The site on this CheY-like chemotaxis protein from Thermonema posed a problem of mixed chemistry. A helix exposed the nonpolar side chains of I15, L18 and I19 among the charged and polar E14, N17, Q25 and K26, while a nearby strand, V32 to F35, offered backbone groups for hydrogen bonding. A binder had to cover the greasy surface without stranding the polar groups around it.

The target sequence was: MSSFPLYCLIDDDEISNLISATIIQKVTNAQVVTFTRASEALEYLQHTERLPDAIFLDINMPEMNGWEFLEALETLPDAIKDMLQIYMLSSSIDIEDQRKAETYKRVKGYIAKPLSPDKMMTTVASS

The starting binder, a nanobody of 121 residues, was: QVQLQESGGGLVQAGGSLRLSCAASGRTSGIRNAGWFRQAPGTEREFVAAIKVGSGSTYYADSVKGRFTISIDKAKNTVYLQMNSLKPEDTAVYYCAAQVLGKNGALQLYWGQGTQVTVSS

Backbone model:
Amino acid sequence: MSSFPLYCLIDDDEISNLISATIIQKVTNAQVVTFTRASEALEYLQHTERLPDAIFLDINMPEMNGWEFLEALETLPDAIKDMLQIYMLSSSIDIEDQRKAETYKRVKGYIAKPLSPDKMMTTVASS
Amino acid sequence: QVQLQESGGGLVQAGGSLRLSCAASGRTSGIRNAGWFRQAPGTEREFVAAIKVGSGSTYYADSVKGRFTISIDKAKNTVYLQMNSLKPEDTAVYYCAAQVLGKNGALQLYWGQGTQVTVSS
């Protein structure tokens, strides 16, 4: 059975999620699910029958920011967290944010917003 | 679970107007956001306009601000894009998109098949 990728976007901006999901789906033909709260995404990961092939994660979010989400992932069972690939997708161009992202072993890349088809093609090719 | 069908495209002279419609069917009560995107040959698909169904808040790409207006008729489950002062660079296939609330708070993305808009000089 042919399966399309499943990607998860976590970003408190609903319109940013719509735009990014659009680009991801067109470039990869993936199913895309989005969350506006990181805590809801964590709940989803613990109960879903199919883990996403990658997570695109914003940094600046209320309640639980992207860094706090990454820390919370480490409390999940190995079967879940070892399957996850994380890409930061952020409007921040701060080099310190990029360096901090590199300290997380599950983070495979840092993508500056706005997402573009070229950036998404590069991401898919490197995975 | 949700199907989207665009209509209203066609050929129009520069400076003219068109109104696109996107009719939603299926389980439409869960639609939280809707929008329009466009893609011209040899280019990337780009955002045009979006509306949050609950609040009515609207968002536009800079290239269309002041010329395009997105709106929704909830009774007909239809999203409209009024396009005024059309330019040849507006020529594209226009796609309707909707995000629908699913399980666990996730929003799922649905697309229409597209409608061609051609603006002649």
């Amino acid at each position: 059975m042919s399966s399309f990728p499943l990607y998860c976007l976590i970003d408190d901006d609903e319109i940013s999620n719509l735009i990014s999901a659009t680009i991801i789906q067109k470039v990869t033909n993936a199913q895309v699910v989005t969350f506006t709260r990181a805590s809801e995404a964590l709940e989803y990961l613990q109960h879903t029958e199919r883990l996403p092939d990658a997570i695109f994660l914003d940094i600046n979010m209320p309640e639980m920011n992207g860094w706090e989400f990454l820390e919370a992932l480490e409390t999940l069972p190995d079967a879940i967290k070892d399957m996850l690939q994380i890409y930061m997708l952020s409007s921040s161009i701060d080099i310190e944010d990029q360096r901090k992202a590199e300290t997380y072993k599950r983070v495979k890349g840092y993508i500056a917003k706005p997402l573009s088809p070229d950036k998404m093609m590069t991401t898919v090719a490197s995975s | 679970q949700v199907q989207l069908q665009e209509s209203g495209g066609g050929l129009v002279q520069a400076g003219g107007s068109l109104r696109l419609s996107c009719a939603a069917s299926g389980r439409t009560s869960g639609i939280r956001n809707a929008g329009w995107f466009r893609q011209a040959p040899g280019t990337e698909r780009e955002f045009v306009a979006a509306i949050k169904v609950g609040s009515g808040s609207t968002y536009y790409a800079d290239s269309v601000k002041g010329r395009f207006t997105i709106s929704i008729d909830k009774a007909k489950n239809t999203v409209y894009l009024q396009m005024n002062s059309l330019k040849p660079e507006d020529t594209a296939v226009y796609y309707c998109a909707a995000q629908v609330l699913g399980k666990n708070g996730a929003l799922q993305l649905y697309w229409g098949q597209g409608t061609q808009v051609t603006v002649s000089s």

Residues were numbered sequentially along each chain, not by an antibody scheme. Every structure and outcome here was computed, and none was measured in a laboratory.

At the start, the binder's CDR1 met target E14, its CDR2 gathered around I15, and its framework residues F37, F47 and W111 covered the helix from L18 to Q25. CDR3 reached from the helix to the strand. Each variant was built on the best design so far, called the reference, and compared with it.

The first variant combined A50->G in CDR2 with L107->F in CDR3, and the predicted verdict was destabilizing for binding. Binder A50 had rested against target I15, and the backbone of L107 had been hydrogen-bonded to that of target T34. The variant could not be placed reliably on the target. Removing a methyl group or adding a bulky ring might each have been responsible, and neither swap was kept.

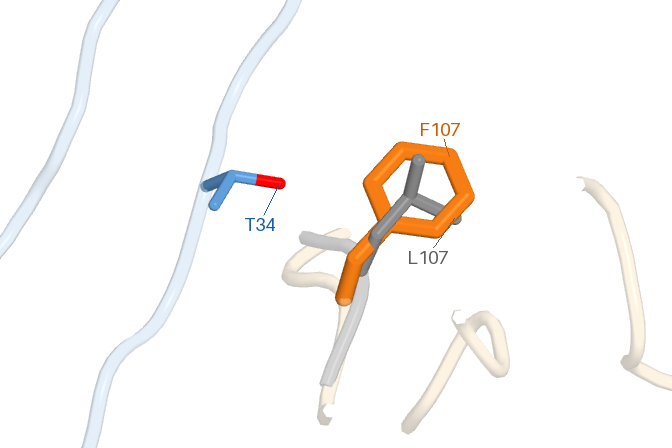
The L107->F swap beside target T34, with the old side chain gray, the new one orange and the target's residues blue. Only one of the repeated predictions is pictured each time, with dashes for its possible hydrogen bonds; a bond that most other predictions lack is treated as absent in the text.

With Y59->K in CDR2 and L109->M in CDR3, affinity was expected to fall. Binder Y59 had lain against target I15 and L109 against A21, whereas the variant had no dependable bound structure. Lysine put a charge beside a nonpolar residue and methionine was more flexible than leucine, but the pairing concealed which mattered. The reference stood.

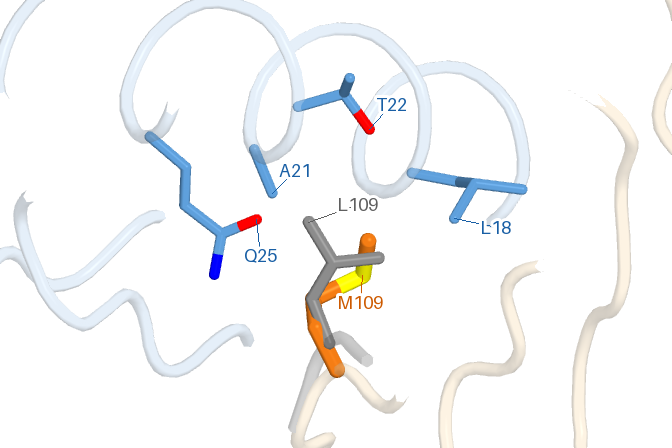
The L109->M swap with target L18, A21, T22 and Q25.

After R32->N in CDR1, modelled binding moved neither up nor down to any clear degree. Binder R32 had formed a salt bridge with target E14, which a neutral asparagine could not reproduce. The bridge may therefore have contributed little, although the variant's placement was uncertain, making this a weak inference. Arginine was retained.

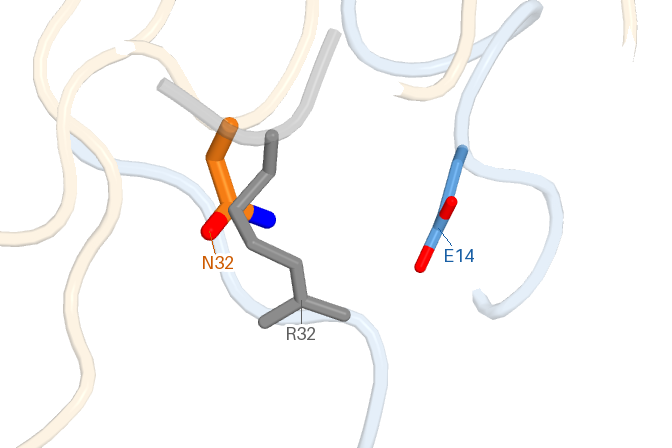
The R32->N swap with target E14.

G105->T in CDR3 left the nanobody an about equally good binder in the prediction. The glycine had only grazed target T34, F35 and E40, while threonine settled against E40. There was evidently room for a small side chain, but the added contact brought no clear benefit and the swap was not adopted.

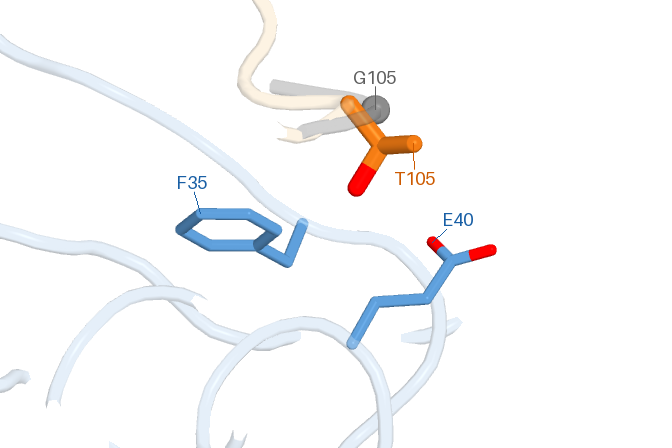
The G105->T swap with target F35 and E40.

According to the model, G105->A together with L109->T likely diminished binding. Binder G105 had skimmed the strand and L109 had touched target A21, but no trustworthy arrangement emerged for the variant. Since position 105 had just tolerated threonine, suspicion fell more on the shorter, more polar residue at 109, though this was not tested alone. Both swaps were dropped.

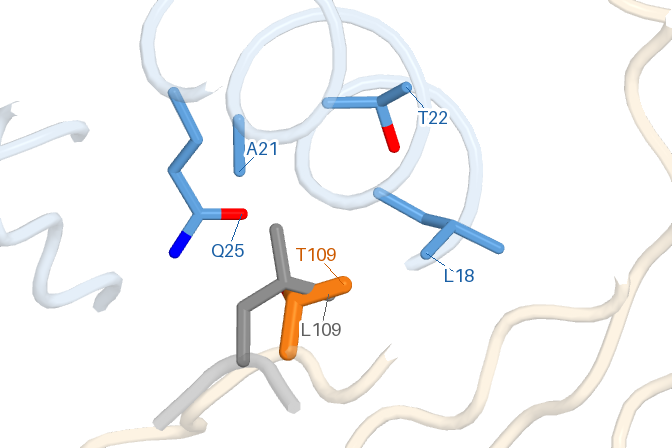
The L109->T swap with target L18, A21, T22 and Q25.

As for A34->V in CDR1, the variant was predicted to bind more tightly. Neither alanine nor valine at this binder position made a lasting contact with the target, so the contacts did not explain the gain. Valine may have filled space within the nanobody and steadied its binding surface. This variant became the reference.

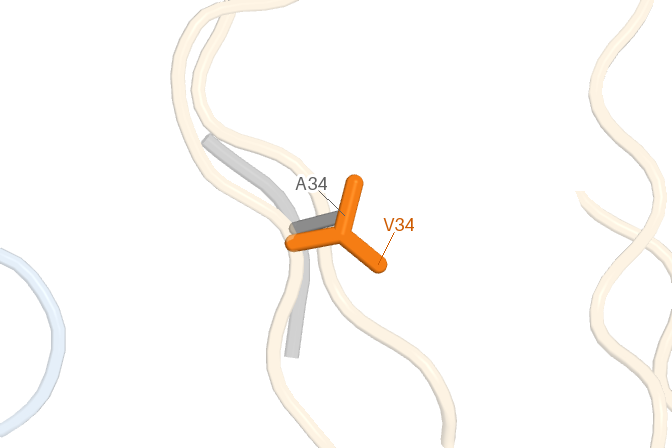
The A34->V swap, with no target residue close enough to be drawn.

The next swap was A106->S in CDR3, and the computed verdict was roughly neutral. Both side chains lay against target F35, and elsewhere binder N33 gained a hydrogen bond to E14. The added hydroxyl seemed to be tolerated without being useful, so the reference kept its alanine.

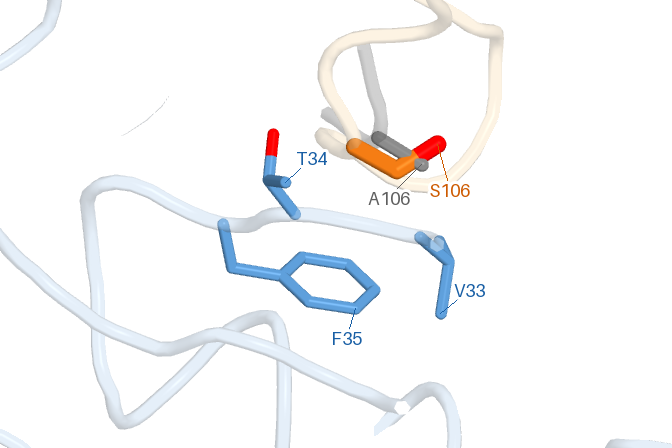
The A106->S swap with target V33, T34 and F35.

When the binder carried G35->R in CDR1 and N104->D in CDR3, its predicted affinity fell steeply. Binder G35 had lightly touched target L18, and N104 had brushed F35, E40 and Y44. No convincing complex was obtained for the variant. Arginine could have crowded the helix, and aspartate could have been repelled by E40, but the two effects were not separable. The pair was discarded.

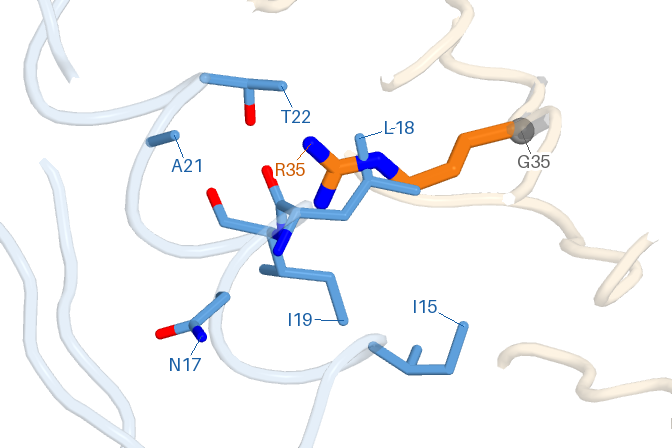
The G35->R swap laid onto the earlier design's pose, with target I15, N17, L18, I19, A21 and T22.

Following L107->S in CDR3, modelled binding moved upward. Serine preserved the backbone-to-backbone hydrogen bond with target T34, and the neighboring binder A106 gained contact with V33. Because that bond used main-chain atoms, it did not require leucine, and a small polar side chain may have let the loop sit more comfortably along the strand. S107 joined V34 in the new reference.

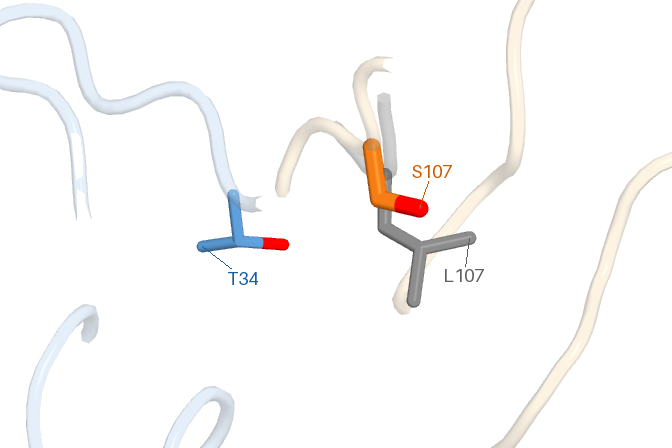
The L107->S swap with target T34.

K52->Y in CDR2 and Q108->T in CDR3 together left the nanobody a weaker predicted binder. Tyrosine touched target E14 and I15 as lysine had, but lacked a positive charge to complement the glutamate. Binder Q108 had leaned on target V33, whereas the shorter threonine scarcely reached V32. Either loss might have outweighed the hydrogen bond that binder N33 gained to E14, and the reference was unchanged.

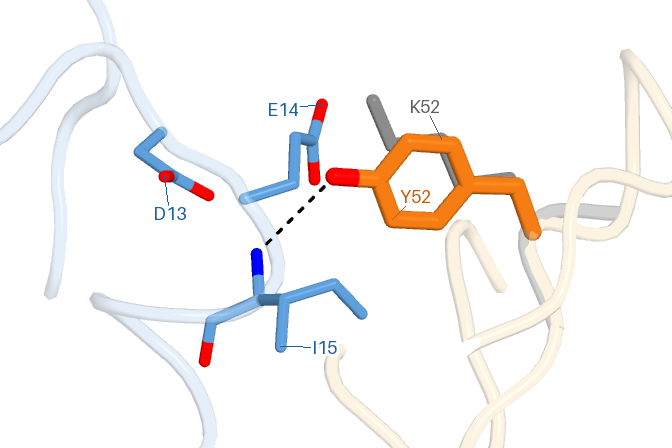
The K52->Y swap with target D13, E14 and I15.

The calculation indicated that A106->G with Q108->E, both in CDR3, likely enhanced binding. Binder A106 had pressed on target V33 and F35, while glycine made only glancing contact with V33, T34 and F35. Glutamate kept glutamine's contact with V33, and binder Q99 lost a hydrogen bond to T34. These changes offered no obvious reason for a gain, though glycine might have eased the loop's backbone. Both swaps were carried forward, with the credit undivided.

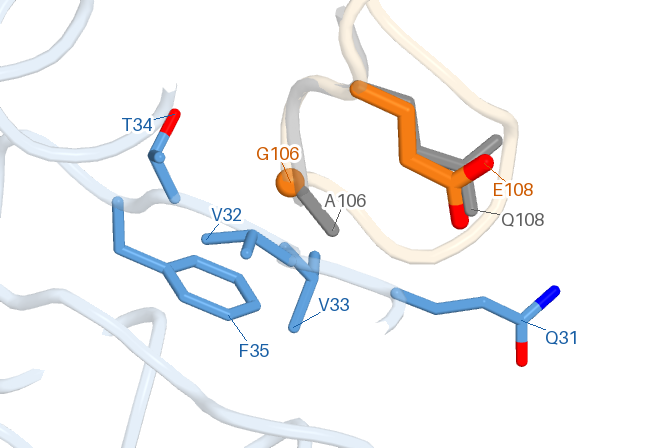
The A106->G and Q108->E swaps with target Q31, V32, V33, T34 and F35.

In the case of G35->L, the variant was predicted to bind far more loosely. Binder G35 had just reached target L18, and with leucine the model could not settle on a bound position. Pairing two leucines might seem attractive, but hydrophobic contact pays only where there is room. As with arginine, the added bulk probably obstructed the helix, and glycine stayed.

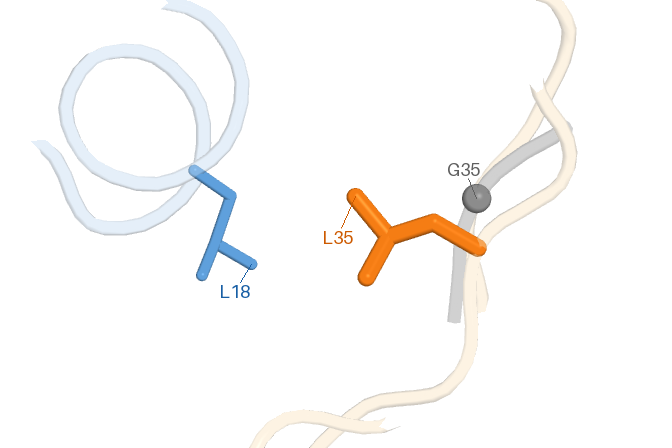
The G35->L swap with target L18.

The swap L109->F followed, and it was computed to destabilize binding. Binder L109 had rested on target A21 and Q25. Phenylalanine touched N17, L18, A21 and T34 and made a backbone hydrogen bond to Q25, while binder R32 regained its salt bridge and F37 met I19. However, binder W111 lost its hydrogen bond to Q25, Q99 lost contact with L18, and K52 with E14. The ring apparently won its contacts by disturbing its neighbors, so leucine was kept.

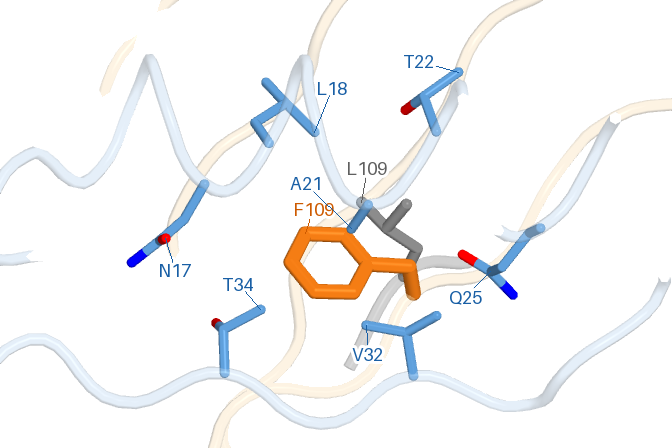
The L109->F swap with target N17, L18, A21, T22, Q25, V32 and T34.

With L109->W, affinity was expected to drop sharply. Leucine's contacts with target A21 and Q25 gave way to a complex too uncertain to interpret. The outcome worsened from phenylalanine to the larger tryptophan, which suggested limited space at this binder position. The swap was rejected.

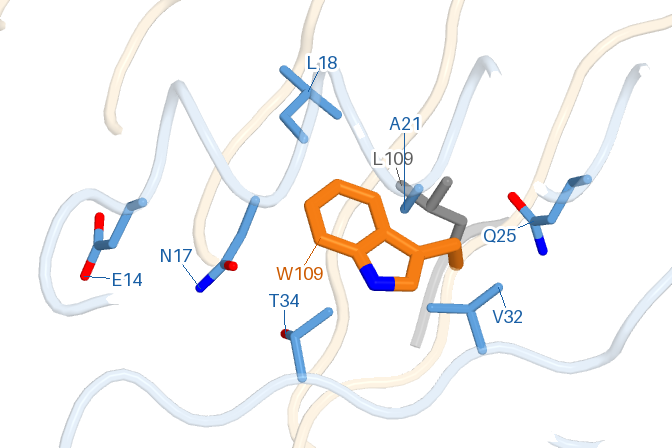
The L109->W swap with target E14, N17, L18, A21, Q25, V32 and T34.

After Y59->L, modelled binding stayed about level. Leucine covered target I15 as tyrosine had, implying that nonpolar bulk could serve without an aromatic ring. Elsewhere, binder A50 gained contact with I15 and Q99 a hydrogen bond to N17, but F37 lost contact with L18 and binder E44 approached the like-charged target D118. The reference retained tyrosine.

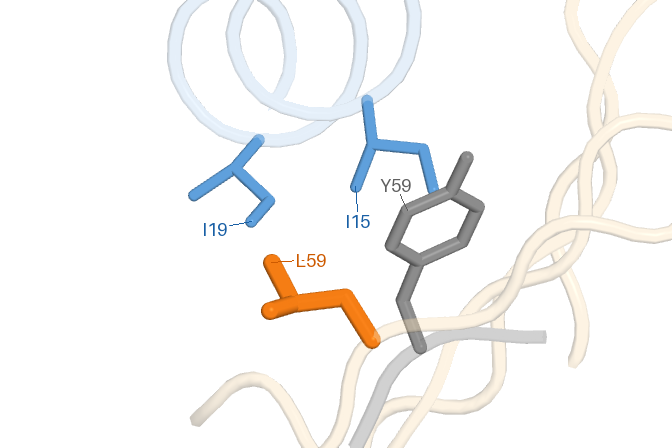
The Y59->L swap with target I15 and I19.

G35->I left the nanobody a much weaker binder by prediction. Where binder G35 had sat at the edge of target L18, isoleucine yielded no credible docked structure. Charged and nonpolar replacements had now fared alike, pointing to size as the likely cause, whether through a clash with the helix or distortion of the nanobody. Glycine again remained.

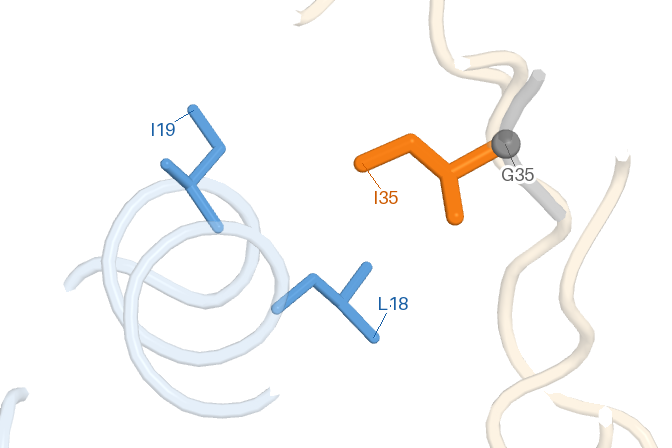
The G35->I swap with target L18 and I19.

From the model's results, Q99->L in CDR3 likely enhanced binding by a large margin. Binder Q99 had touched target L18, whereas leucine nestled against N17, L18 and T34, spanning helix and strand. Binder R32 recovered its salt bridge with E14, and N33 bonded to the E14 backbone and met I15, although K52 lost contact with E14. Replacing an amide with a hydrocarbon of similar size probably covered L18 better and avoided the cost of burying a polar group. The swap was kept.

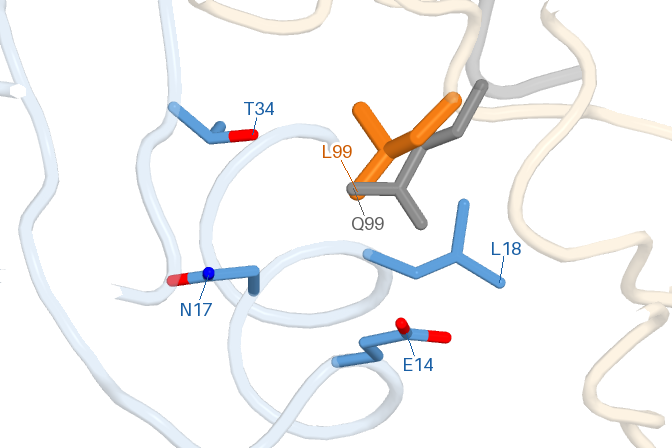
The Q99->L swap with target E14, N17, L18 and T34.

That variant was the best overall, carrying A34->V, Q99->L, A106->G, L107->S and Q108->E. It was predicted to bind far better than the starting design, and its interface was modelled with confidence.

Its sequence was: QVQLQESGGGLVQAGGSLRLSCAASGRTSGIRNVGWFRQAPGTEREFVAAIKVGSGSTYYADSVKGRFTISIDKAKNTVYLQMNSLKPEDTAVYYCAALVLGKNGGSELYWGQGTQVTVSS

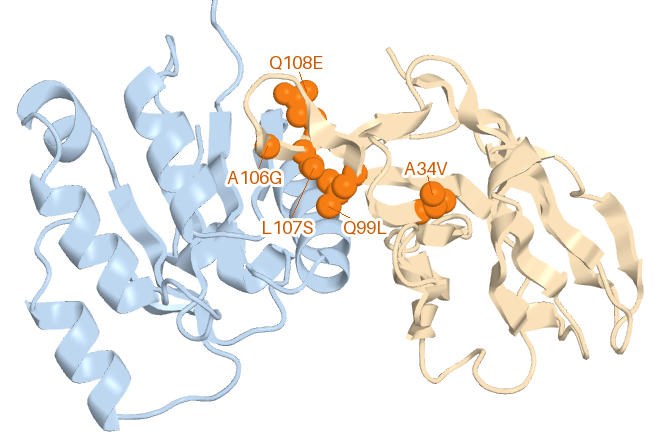
The whole final complex, with the target pale blue, the binder pale orange and the side chains that differ from the start shown as orange spheres.

The predictions favored a close-fitting, largely nonpolar cover for the target helix. Binder L99 against target N17, L18 and T34 gave the largest gain, and leucine at 109, against A21, T22 and Q25, was preferred to larger rings. Binder F37, F47 and W111, never varied, covered L18, I19 and T22. A50, K52 and Y59 surrounded I15, with leucine an acceptable substitute at 59. Away from direct contact, valine was favored over alanine at binder position 34.

Along the target strand, the predictions favored a small serine at binder 107, with its backbone bonded to T34, and the pair G106 and E108. Polar partners lined the rim, with binder R32 and N33 at target E14, W111 at Q25 and E44 at K26, although the R32 salt bridge was of uncertain value. The features to avoid were bulky side chains in place of binder G35, aromatic rings at 109, and added contacts that came at the expense of a neighbor's fit.